# Fitting a helical minibinder to vitamin K epoxide reductase

A surface made of loops and short helical stretches poses a mixed chemical problem. Aromatic rings and prolines lie beside charged side chains and exposed backbone, and a binder must cover the greasy parts without leaving polar groups cut off from both water and a partner. Here that surface belongs to a cyanobacterial vitamin K epoxide reductase, and the binder is a helical protein of 92 residues.

Target sequence: MKSTTIIWSLAAVVTALGTVAYAQQQAPIPSGLTSNSLVSQGRNSQISTNSGAAETALAEHLKQRGAKMYGAYWCPYCTRQKELFGRQAFSQITYIECDPRGENGRPDLCRQANVDGFPTWEINGQQYKGMQTLNQLADISGYKGSRNFRSQ

Starting binder: QGFFSLAREYPNLLDLAAAGSEEAREFLRYFEEIYEEYLDYRLAQVPEEEDEDFLEEIMAKFRRYNPNASEYHLERFREFVRRQIRRYRRRQ

Structure prediction before any mutation:
Amino acid sequence: MKSTTIIWSLAAVVTALGTVAYAQQQAPIPSGLTSNSLVSQGRNSQISTNSGAAETALAEHLKQRGAKMYGAYWCPYCTRQKELFGRQAFSQITYIECDPRGENGRPDLCRQANVDGFPTWEINGQQYKGMQTLNQLADISGYKGSRNFRSQ
Amino acid sequence: QGFFSLAREYPNLLDLAAAGSEEAREFLRYFEEIYEEYLDYRLAQVPEEEDEDFLEEIMAKFRRYNPNASEYHLERFREFVRRQIRRYRRRQ
């Protein structure tokens, strides 16, 4: 009979919706912190992206201005910052590794600069805490070249 | 988005994990692994007799980043940090 089928279908839907609705009523995990994103950026210090002309020109400008980036190899936001530049452009950046377990670590320089979070940029004698967009770095450093960056 | 942004997510991840989200449990585990690296980095520069002052410094930063955190969130995070301090000192 159709009534028995309807009752069974509604009971299954309510049970499934109850479980799914409970999980979905929780605040969503921020899109920038998905498990795949965090895993790929956490301990991965390799730069997998290539640089364009704009990234390279900005990195050269930052180097000429004496800009520094303080970071740690295990920091996912440091890895993300490196990926915004790409491999070729970031090779021009003055990067200071703060963890003595990292390659060429200089915890002394980070202590002297009072760096307490990663990444930290030092540009024109001022510190800027956290990852910066390439447009933000261009504004901070007075970069006047192309802003046709590949990534946000 | 610096390392402080990760601390902002802890209360929400804790609540989602307690509600049964397997994804949130995995993120919470990953968050704790990364934060343990940070704590080890900092603790290498802190004399052991200053561990309680260090804990309070970390808790003060956590409160500033999470002004609406409940007492439950604060105590869970404090226990996490205290656990890592003890783990670090045993390895030394």

All structures and binding effects described here are computed predictions, not laboratory measurements. Each variant is made from the running best and compared with it. Substitutions are always in the binder, and target residues are identified as such.

## Helix 2 and the target's hydrophobic stretch

With F27Q, the modelled interface improves greatly. F27, on helix 2, lies against target I29, L33, T34, S35 and L38, whereas glutamine only grazes I29. The binder resettles, and its F3 gains contact with target C75, while its E9 and E23 lose their contacts with target L33 and I29, respectively.

The loss of local packing does not explain the gain, but the bulky ring may have held the binder in a less favorable position. F27Q becomes the running best.

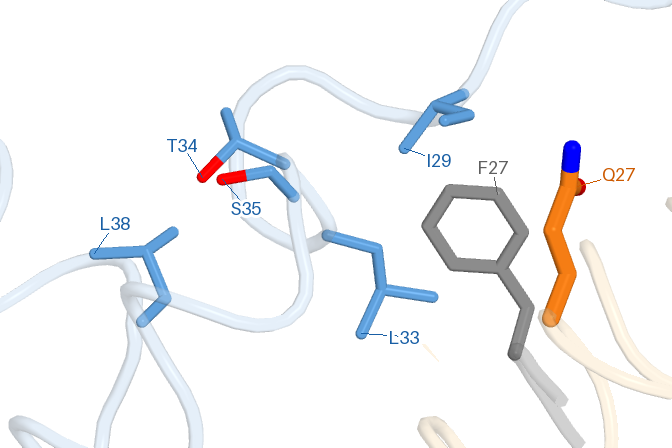
F27Q beside target I29, L33, T34, S35 and L38, with the old side chain gray, the new one orange and target residues blue. These views use one predicted model apiece and draw its polar contacts as dashes; only those that persist from model to model count as bonds in the text.

## The binder's N-terminus and the surface around target W74

S5D+E9S+Y41M is predicted to bind far worse. In the running best, S5 on helix 1 hydrogen bonds to target Y77, E9 has no stable partner, and Y41 on helix 2 rests against target W74, C98, D99 and F118. The variant cannot be placed reliably on the target, so its contacts are unknown. Losing either the hydrogen bond or the ring could contribute.

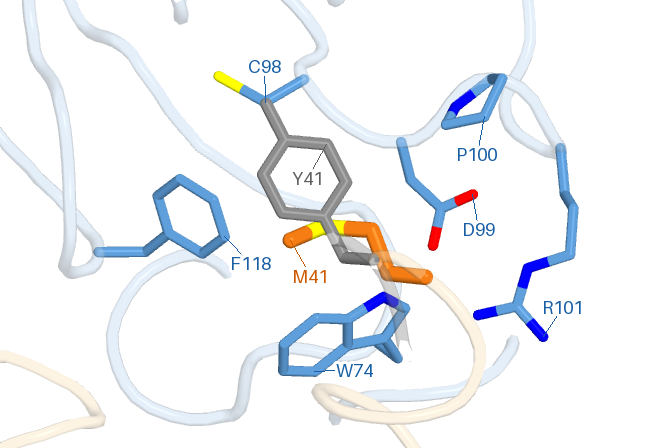
Y41M with target W74, C98, D99 and F118.

F3Y also comes out far behind in the prediction. F3, early in helix 1, touches target W74 and C75, and its backbone hydrogen bonds to that of target F118. Tyrosine adds only a hydroxyl, yet no dependable bound arrangement emerges. A reasonable inference is that this spot lacks room or a partner for a polar tip.

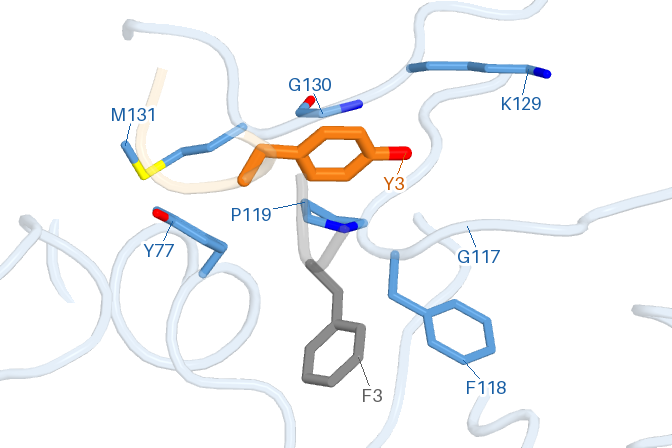
F3Y, laid onto the earlier design's pose, near target Y77, G117, F118 and M131.

For E9D+Y30R+I34Q, the modelled interaction gets weaker. Position 9 stays unengaged as the binder moves. On helix 2, arginine loses the contact Y30 makes with target V39, while glutamine keeps I34's contact with target P76 but not with V39. Polar side chains probably cover this hydrophobic patch less well, although the substitutions cannot be judged separately.

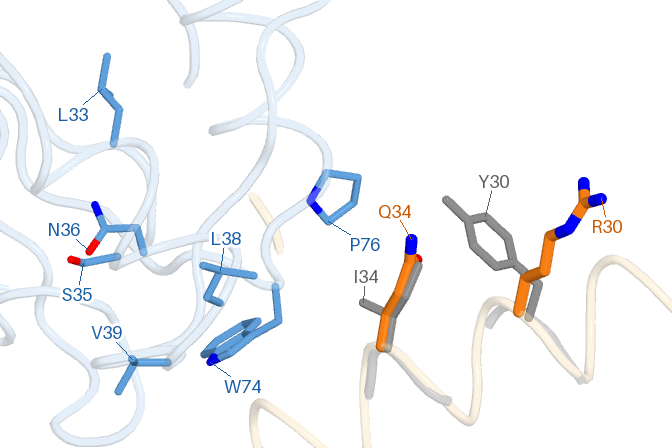
I34Q and Y30R among target L33, L38, V39, W74 and P76.

F4N+E9F+Y41W comes out about level in the prediction and is not carried forward. In a shifted arrangement, N4 trades phenylalanine's packing against target D116 and G117 for a hydrogen bond to the D116 backbone. F9 reaches target A27, P28 and I29, where glutamate has no lasting contact. W41 keeps tyrosine's neighbors and adds a hydrogen bond to the backbone of target C98. The substitutions may each matter little, or gains and losses may cancel.

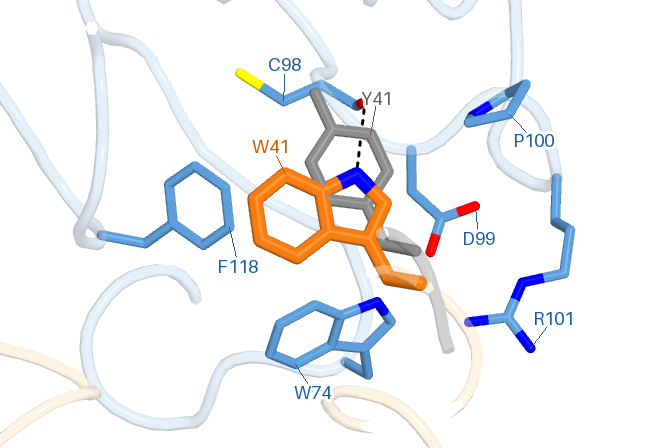
Y41W alongside target W74, C98, D99 and F118.

## Helix 1 and the target's proline loop

With E9D+N12Y+Q27V, the modelled interface deteriorates sharply. Previously unengaged positions on helix 1 find partners: D9 meets target P30 and L33, and Y12 lies against target P28 and P30, hydrogen bonding to the P28 backbone. V27 touches target L33 instead of brushing I29.

The binder also moves, so Q1 loses target Y77 and its backbone hydrogen bond with target M131, and F3 loses target C75. The new contacts seem to come at the expense of more valuable ones at the N-terminus.

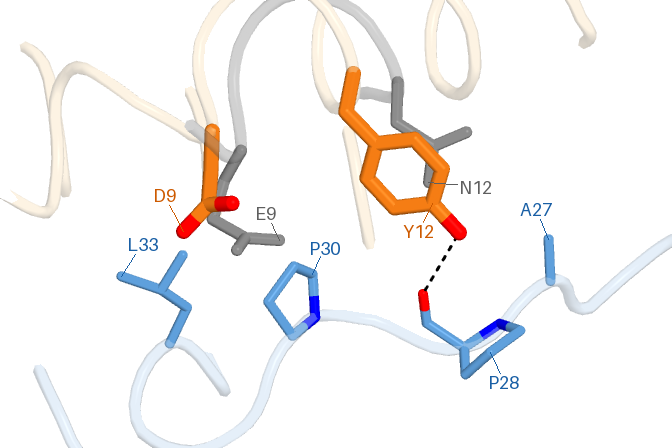
N12Y and E9D next to target A27, P28, P30 and L33.

## The charged edge at target R101

E37R is predicted to bind better and becomes the running best. E37, on helix 2, forms a salt bridge and a backbone hydrogen bond with target R101, hydrogen bonds to target Y73 and touches target W74. Arginine keeps the W74 contact but places a positive charge near the positive R101, which should be unfavorable in itself.

The benefit may come from repositioning. Binder Y38 now hydrogen bonds to the backbone of target D116, and Y41 leaves target W74 and D99 to reach target C110 and hydrogen bond to the backbone of target V115.

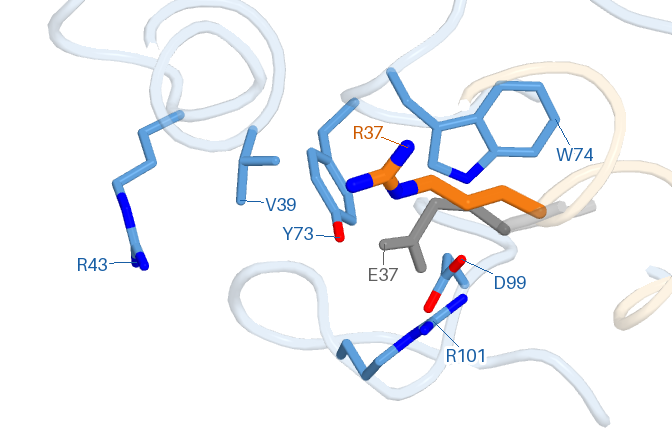
E37R with target R43, Y73, W74, D99 and R101.

## The margins of the interface

N12R comes out behind in the prediction. Neither asparagine nor arginine holds a consistent target contact from this helix 1 position. The binder's placement changes, but the contacts offer no explanation for the loss.

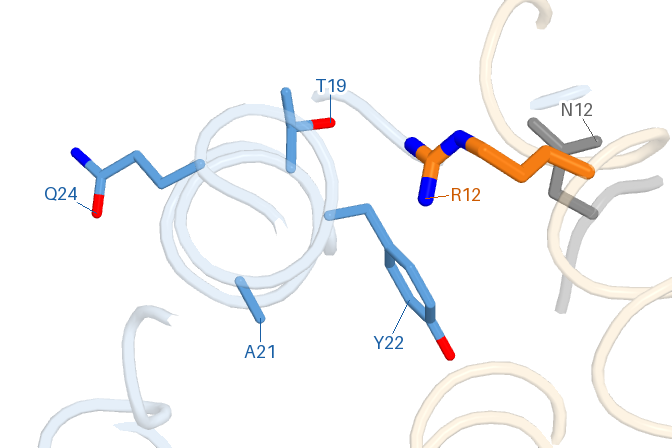
N12R and target T19, A21, Y22 and Q24.

F31I makes the modelled interaction weaker. Neither side chain at this helix 2 position engages the target steadily, but the binder shifts and F3 loses contact with target P76. The effect is presumably indirect, perhaps through the way the binder's helices fit together.

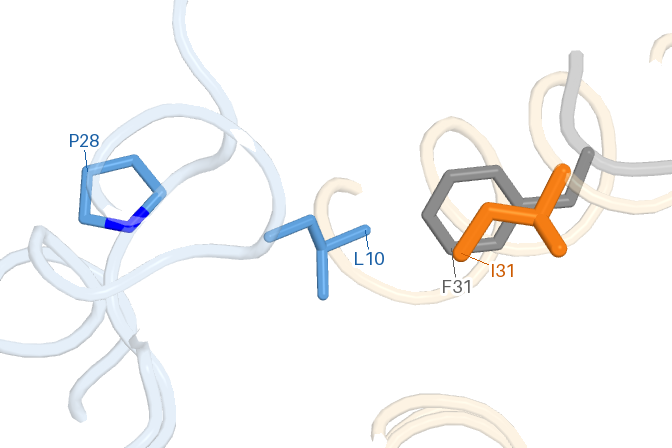
F31I shown with target L10 and P28.

## Along helix 2 and its neighbors

Q1Y+Y30L+Y41V is predicted to bind much worse. Y1 touches target K129, giving up Q1's contact with target Y77 and its backbone bond with target M131. Position 30 slides from target L33 and L38 to V39 and R43. V41 reaches only target D99, whereas tyrosine spans target C98, C110, V115 and F118 and bonds to the V115 backbone. Valine looks too short for that job, though any of these substitutions could share the blame.

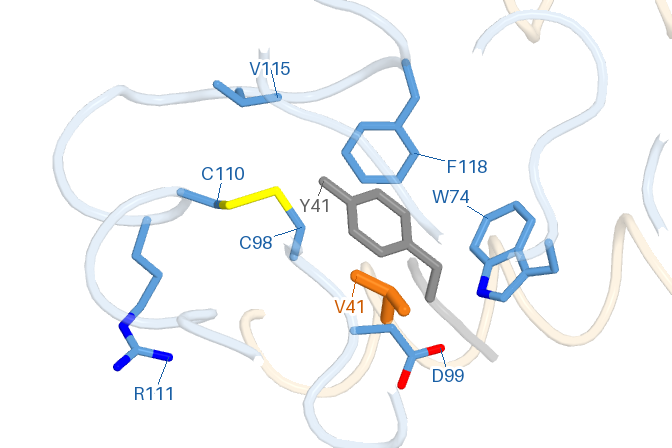
Y41V among target C98, D99, C110, V115 and F118.

Q1L+D15Q+R37W falls far behind in the prediction. Before the change, Q1 engages target Y77 and M131, D15 on helix 1 touches target T19, and R37 leans on target W74. The variant's placement is too uncertain to read contacts from, so the cause remains open.

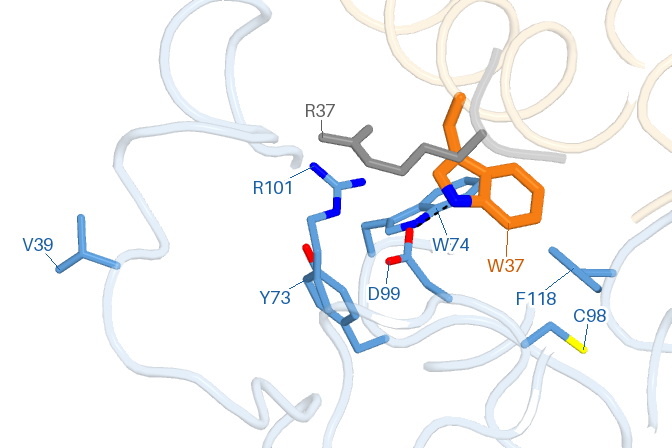
R37W near target Y73, W74, D99 and R101.

With Y41M alone, the modelled interface deteriorates severely. Methionine keeps target F118 and picks up target W74 and D99, but loses C98, C110 and V115, including the hydrogen bond. As the binder moves, F3 separates from target C75 and P76, and L6 from P76. A flexible hydrophobic chain apparently cannot replace a flat ring with a hydrogen bond donor, features that tyrosine shares with the tryptophan tolerated earlier.

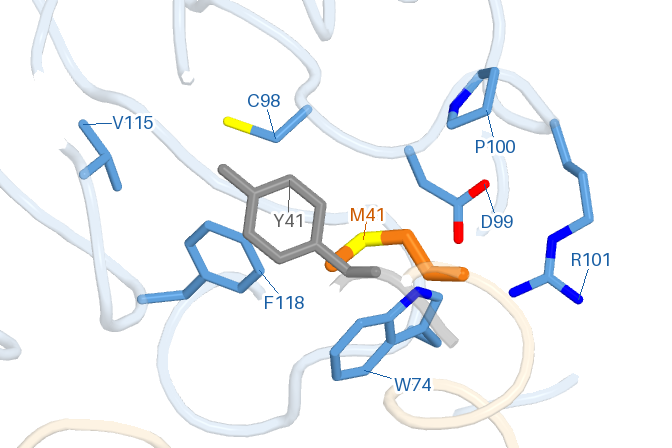
Y41M with target W74, C98, D99, V115 and F118.

For L16Q+E33Q+R42E, the modelled interaction gets much weaker. Positions 16 and 33 have no persistent target contacts before or after. R42, on helix 2, lies against target D116, and glutamate loses that contact. Binder Y38 and Y41 also lose their hydrogen bonds to the target backbone at D116 and V115. Repulsion between E42 and target D116 is a plausible cause, but no variant isolates it.

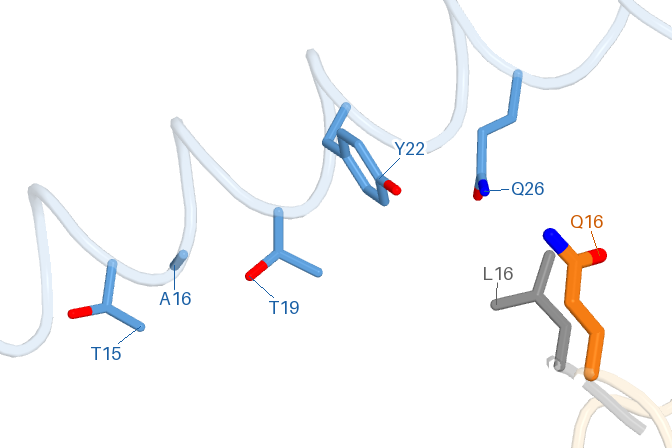
L16Q and target T15, A16, T19, Y22 and Q26.

## The target's surface from Q24 to V39

E9F+N12R+F31L comes out ahead in the prediction and becomes the running best. Where E9 has no regular partner, F9 covers target P28, I29 and P30. R12 skims target Q24 and Q25, which asparagine does not, and position 31 stays out of contact. With the binder repositioned, L13 joins in against target P28 and I29, and R8 hydrogen bonds to target Y77.

Aromatic rings pair well with prolines, making F9 an attractive explanation. However, E9F is never tested alone and also appears in the earlier level variant. N12R, unfavorable by itself, may be either a passenger or useful in this new setting.

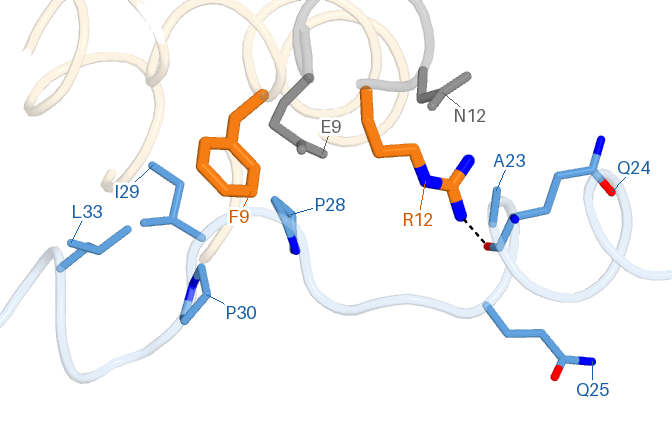
E9F and N12R beside target Q24, Q25, P28, I29 and P30.

Y30P is predicted to bind worse. Y30 hydrogen bonds to the backbone of target L33 and rests against target T34 and L38, while proline touches target S35 and V39 instead. Proline cannot supply that hydrogen bond and, lacking a backbone NH, may also distort helix 2.

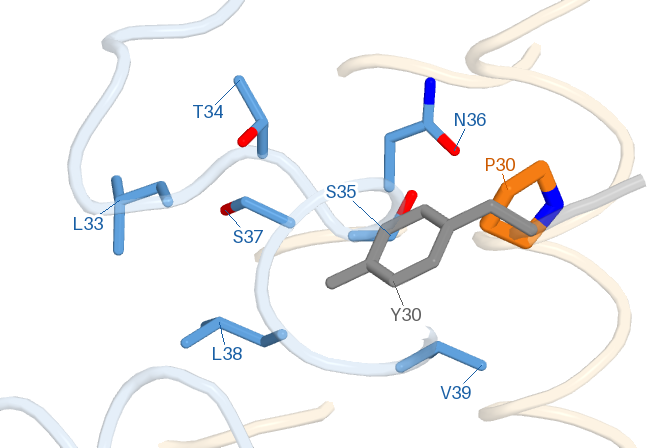
Y30P with target L33, T34, S35, L38 and V39.

## The whole interface

The best design overall carries E9F+N12R+F27Q+F31L+E37R. It is predicted to bind far better than the starting binder, and its interface is modelled with confidence.

Final binder: QGFFSLARFYPRLLDLAAAGSEEAREQLRYLEEIYERYLDYRLAQVPEEEDEDFLEEIMAKFRRYNPNASEYHLERFREFVRRQIRRYRRRQ

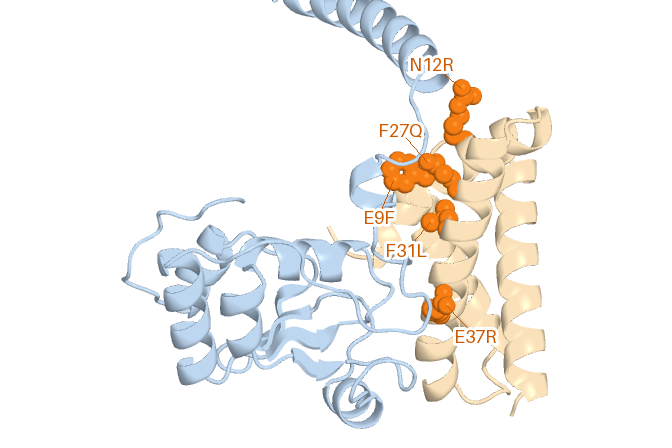
The whole final complex, with the target pale blue, the binder pale orange and side chains that differ from the start as orange spheres.

The predictions favor aromatic anchors at binder positions 3 and 41. Position 3 suits phenylalanine, set against target W74, C75 and P76, with its backbone bonded to target F118. Position 41 suits a ring that can donate a hydrogen bond, as tyrosine does to the backbone of target V115. Around these anchors, binder Q1, S5 and R8 hydrogen bond to target Y77, while Y38 and R42 engage target D116.

Elsewhere, the favored design covers the target's proline loop with hydrophobic F9 and L13, and keeps Y30 and I34 against target L38. The predictions prefer glutamine to phenylalanine at position 27, where it ends up bonded to the backbone of target I29, and arginine to glutamate at 37 despite the nearby positive charge.

They argue against a hydroxyl on the ring at 3, methionine at 41, proline at 30, isoleucine at 31 and, less certainly, an acid at 42. Above all, they favor new contacts that leave the N-terminus and Y41 seated on the target.